Mutating a minibinder against a barstar domain-containing protein

The target was a barstar (barnase inhibitor) domain-containing protein from Actinomycetes.

Target sequence: MTQLEFWPDYGAGPLWTEDGKAADLAVLGLPDRLVERLAVWNGQYAEEKVPLPGSGDAEWLREGVALLRRTREALGSSFQIVVTEPWWDEDPI

Starting binder: NNSHSVLTEREKKDIWVAARAALVRRLQRGEIDTYEEMRDAAYAFAREDLGLSDDEIEQVADMIDFRMAELWEVWLGLQ

Predicted starting complex, target first:
Amino acid sequence: MTQLEFWPDYGAGPLWTEDGKAADLAVLGLPDRLVERLAVWNGQYAEEKVPLPGSGDAEWLREGVALLRRTREALGSSFQIVVTEPWWDEDPI
Amino acid sequence: NNSHSVLTEREKKDIWVAARAALVRRLQRGEIDTYEEMRDAAYAFAREDLGLSDDEIEQVADMIDFRMAELWEVWLGLQ
């Protein structure tokens, strides 16, 4: 089982490997359409999008949660996707 | 830290996210009134709480300054 981290940011992401490098989405075996959606969505990142100090961008945040779910589904049990920022966590402990 | 030659992208991201959380707490508590105070607080946090060396600060300064300017604009829009 391989661990990935879901963490959008400027320029790189939204998936990261355990060694702290941006994951190459094309080699993960994700559907091409999902790879494109992840790249476009991550490219919209700005500090105003996240809900700190305000509410962030609700549409962008909602799409991020949906993309994380779709990515988990597409990768299956071969990968574990962890989140660092709490607003991505749909299933808290 | 003289033993650390280059910060990775994830390490730089960790630094910003930690600094952002600290700045947001102080902004919400009314402890920061000006951009200059916010900037001073960010770099003090980086040096004192995160333990960054001058070399490490130099590696992240452009990123921190850029993201702080965005954070400040978001904060002003909420007031």

All structures and binding effects here are computed predictions that only experiments could confirm.

1. The starting binder was the first template. V17A shortened a helix 1 valine that lay against target W7. Computed binding went up, and the mutant became the template. Alanine still reached W7, while binder K13 and E70 gained packing against target W16 and Y10, respectively, so the helices may have settled more comfortably.

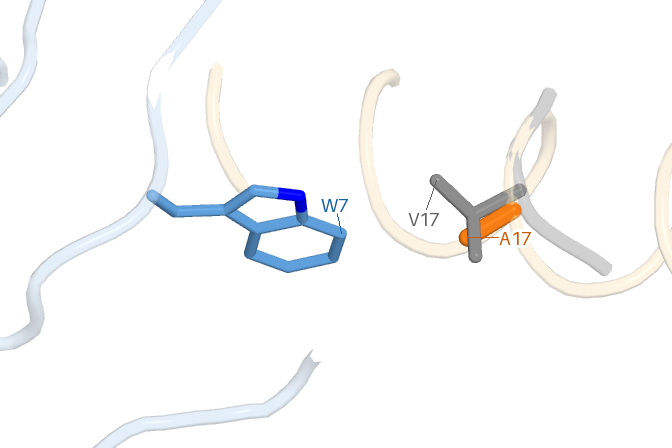
V17A beside target W7, with the old side chain gray, the new one orange and the target blue. Each close-up shows one of several predicted models, with close polar atoms joined by dashes; a bond that most other predictions lack is treated as absent in the text.

2. In helix 3, L71Y replaced a leucine that only grazed target L52 and P53. The mutant scored below the template and was dropped. Tyrosine rested against both residues, but binder V74 lost target P53 and binder E70 lost its packing against target Y10. The larger ring probably displaced its neighbors.

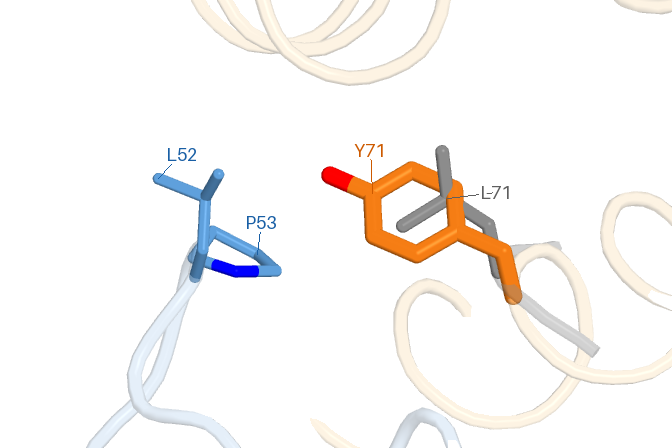
L71Y with target L52 and P53.

3. R67Y replaced a helix 3 arginine that formed salt bridges with target D9 and E47. Computed binding went down, so arginine stayed. The mutant could not be placed reliably on the target; a neutral ring presumably could not substitute for a positive charge between these carboxylates.

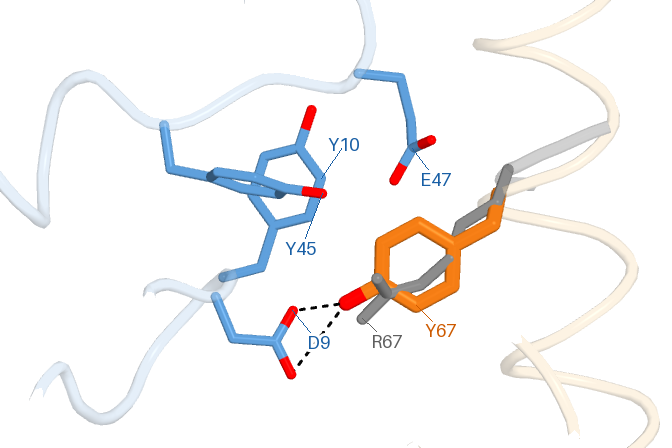
R67Y with target D9, Y10, Y45 and E47.

4. W75Q changed the helix 3 tryptophan resting on target P53. This was expected to be a weaker binder and was set aside. Glutamine hardly reached the proline, and binder E70 stopped packing against target Y10. Proline rings sit well on aromatic faces, which likely favored tryptophan.

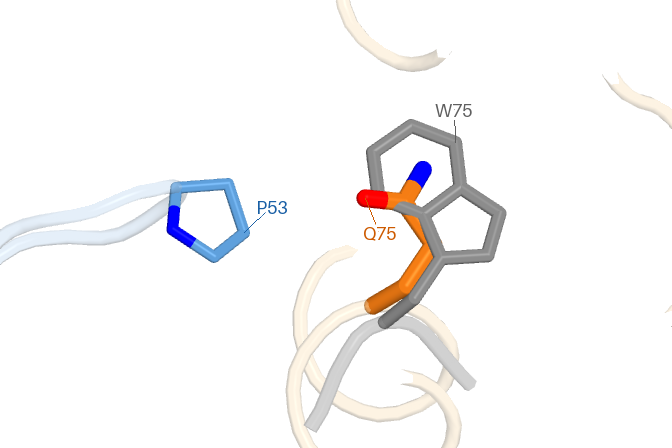
W75Q beside target P53.

5. R10N removed a helix 1 arginine that paired with target E5, lay against W7, and hydrogen-bonded to T84 and, backbone to backbone, G20. Computed binding went down sharply, and the template stood. No dependable bound arrangement emerged. Asparagine probably lacked the reach and charge to engage target E5.

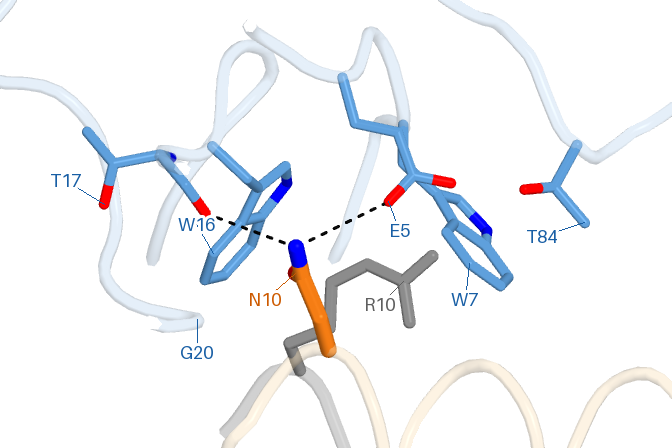
R10N among target E5, W7, G20 and T84.

6. K13H replaced a helix 1 lysine that touched target W7 and W16, formed a salt bridge with D9 and hydrogen-bonded to the P8 backbone. It scored above the template and was kept. Histidine retained only the W7 contact, while binder R10 gained a hydrogen bond to the target E18 backbone and binder R67 met target Y10. A ring against W7 may have been worth more than the lost polar contacts.

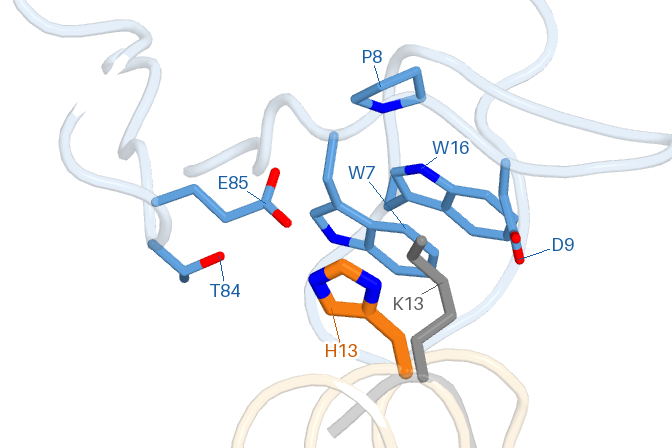
K13H with target W7, P8, D9 and W16.

7. Next along helix 1, D14H changed an aspartate with no persistent target contact. Computed binding went up, and the mutation was carried forward. Histidine hydrogen-bonded to target E5 and leaned on T84. Removing a negative charge near E5 plausibly helped too.

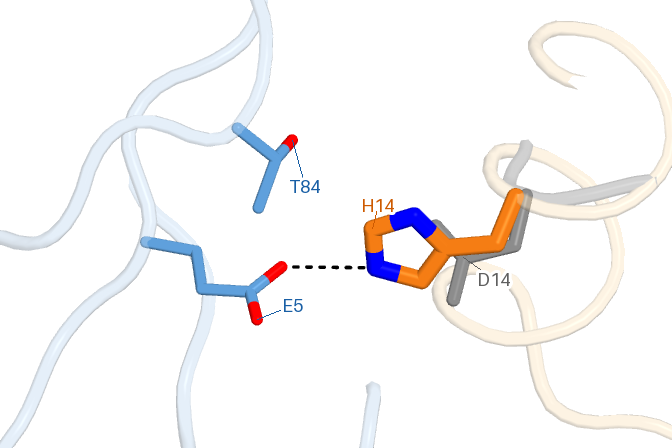
D14H with target E5 and T84.

8. E9Y+W75V altered a helix 1 glutamate lying against target W16 near the like-charged D9, along with the tryptophan on target P53. The pair scored far below the template and was discarded. Tyrosine contacted target W7, D9 and W16, hydrogen-bonding to D9, but valine only brushed P53. Uncovering the proline was a likely cost, as with W75Q, although neither mutation was tested alone.

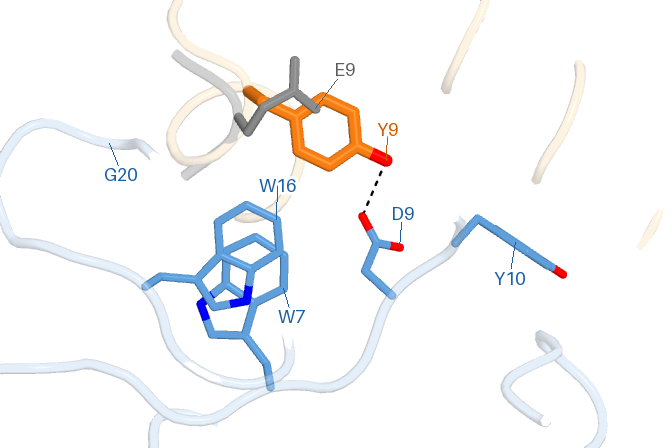
E9Y with target W7, D9 and W16.

9. R10K exchanged the arginine contacting target E5 and G20 for another cation. The result was expected to be a stronger binder and became the template. Lysine preserved the E5 salt bridge and G20 backbone bond, adding contact with target W7 and a hydrogen bond to the T17 backbone. Together with R10N, this suggested a need for a long, positive side chain, with the slimmer lysine fitting better.

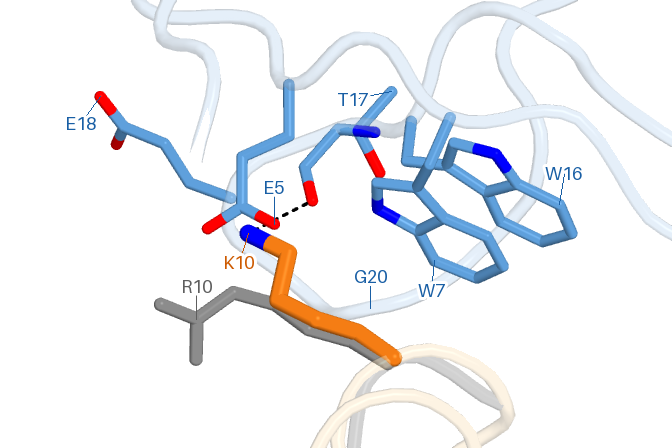
R10K among target E5, W7, T17 and G20.

10. V24A trimmed a helix 1 valine touching target L52 and P53. Computed binding was essentially unchanged, and the template kept valine. Alanine touched both residues too. Small gains, including a hydrogen bond from binder Q28 to the target P53 backbone, may have offset binder L78 leaving target G54.

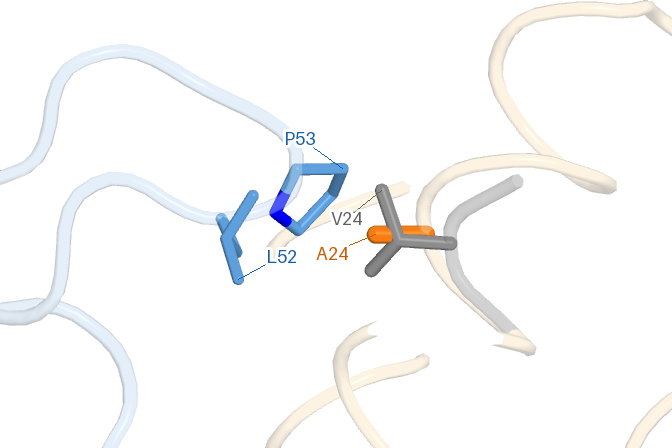
V24A beside target L52 and P53.

11. H13E put an acid in place of the histidine on target W7. The mutant scored far below the template and was not kept. Its position on the target was uncertain, but repulsion from nearby target D9 and E85 would be a reasonable explanation.

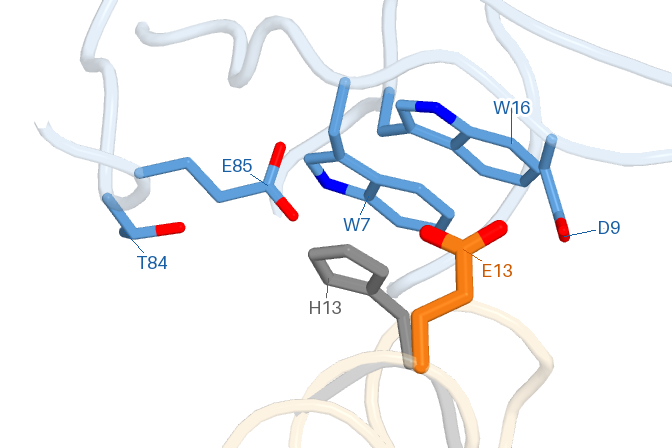
H13E laid onto the earlier design's pose, with target W7, D9, T84 and E85.

12. R20Y+E70K replaced the helix 1 arginine bridging target E47 and E85, and the helix 3 glutamate that touched target E47 and hydrogen-bonded to Y10. Computed binding went down steeply, and neither was retained. Tyrosine engaged target L52 instead, lysine kept only the E47 contact, and binder W16 lost its hydrogen bond to E47. The missing salt bridges were a plausible cause, though the two effects could not be separated.

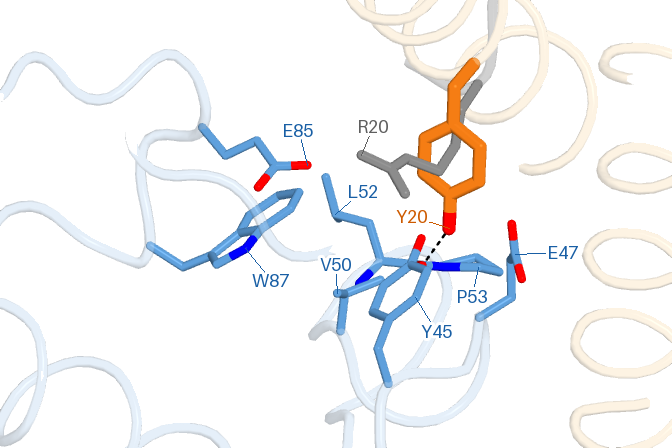
R20Y with target E47, L52 and E85.

13. H13N substituted a neutral amide for the histidine against target W7. This was expected to be a much weaker binder, so histidine remained. Asparagine still touched W7 and added a hydrogen bond to target D9, but binder K10 left W7 and binder E9 lost a backbone bond to target G20. These mixed changes did not readily explain so large a drop.

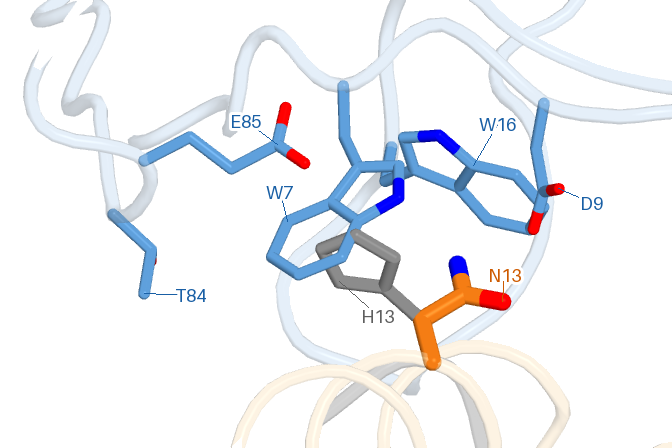
H13N with target W7, D9 and T84.

14. A17I+E70A enlarged an alanine that by then had no stable target contact and shortened the glutamate contacting target Y10 and E47. The pair scored above the template and replaced it. Isoleucine lay against target T84 and E85, and alanine against target E47 and E48. Binder H13 gained a hydrogen bond to T84, although binder R67 lost its E47 salt bridge. New packing, less repulsion near E47, or both could have been responsible.

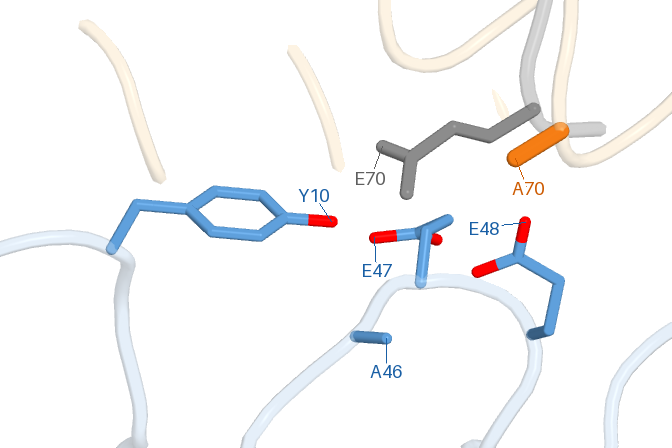
E70A with target Y10, E47 and E48.

15. E9D+R67H shortened the glutamate on target W16 and replaced the arginine that paired with target D9 and touched Y10 and E47. Computed binding went down a long way, leaving the template unchanged. Aspartate still touched target W16. Histidine met target Y10 and Y45 and hydrogen-bonded to E47, but the salt bridge disappeared, as did binder W16's bond to E47. As with R67Y, lost charge seemed a likely cause, though E9D may have contributed.

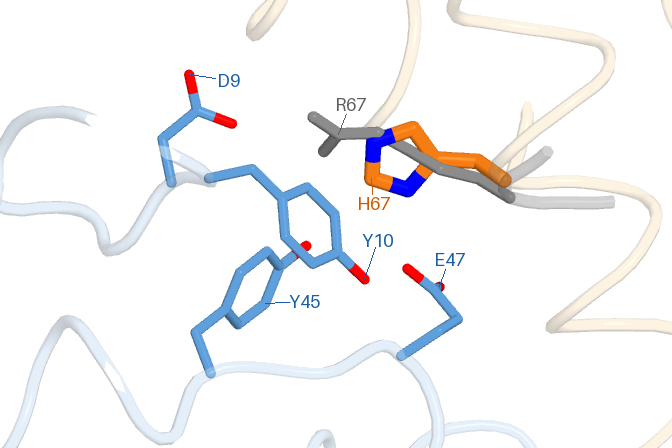
R67H among target D9, Y10, Y45 and E47.

16. H13V replaced the histidine that now lay against target W7 and T84 and hydrogen-bonded to the latter. It scored far below the template and was dropped. Valine kept only W7, while binder K10 lost its backbone bond to target G20 and binder T8 lost contact with G20. Histidine's combination of a flat ring and polar nitrogens probably helped seat this end of the helix.

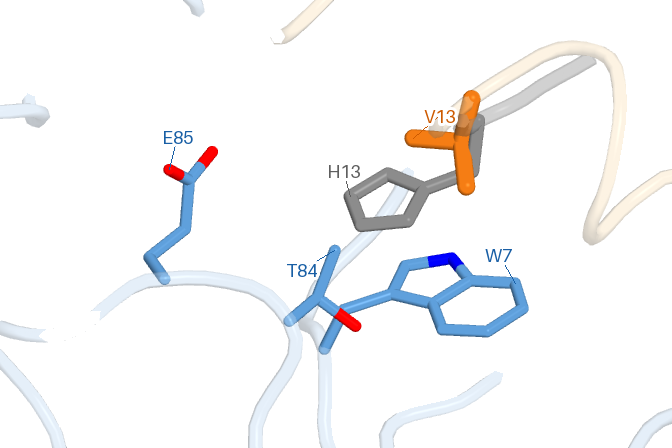
H13V with target W7, T84 and E85.

The best design came from trial 14 and carried R10K+K13H+D14H+V17I+E70A. It scored far above the starting binder, with a confidently predicted interface.

Final binder: NNSHSVLTEKEKHHIWIAARAALVRRLQRGEIDTYEEMRDAAYAFAREDLGLSDDEIEQVADMIDFRMAALWEVWLGLQ

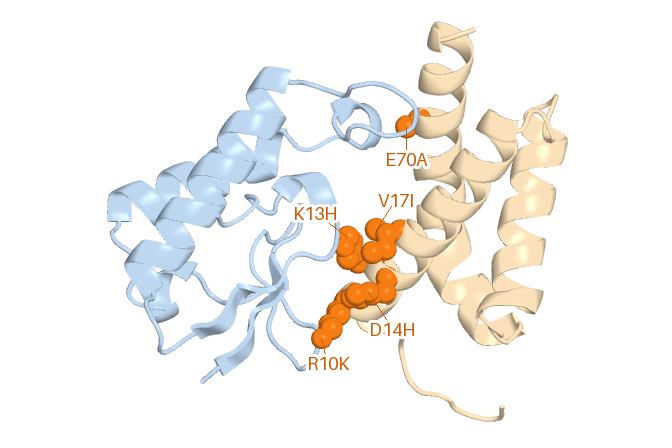
The final complex, with the target pale blue, the binder pale orange and side chains differing from the start as orange spheres.

Against this acidic target, the predictions favored long, positive side chains on the binder: K10 facing target E5, R67 facing target D9 and, on less direct evidence, R20 between target E47 and E85. They favored histidine at binder position 13, against target W7 and T84, and at 14, beside target E5. Binder I17 and A70 were favored as a pair, and binder W16, never mutated, hydrogen-bonded to target E47. Around target P53, the preferred binder surface was hydrophobic, comprising L71, V74, W75 and L78, with valine or alanine tolerated at 24. The predictions argued against removing the binder's positive charge at 10, 20 or 67, putting glutamate, asparagine or valine at 13, shrinking W75, or enlarging L71 to tyrosine.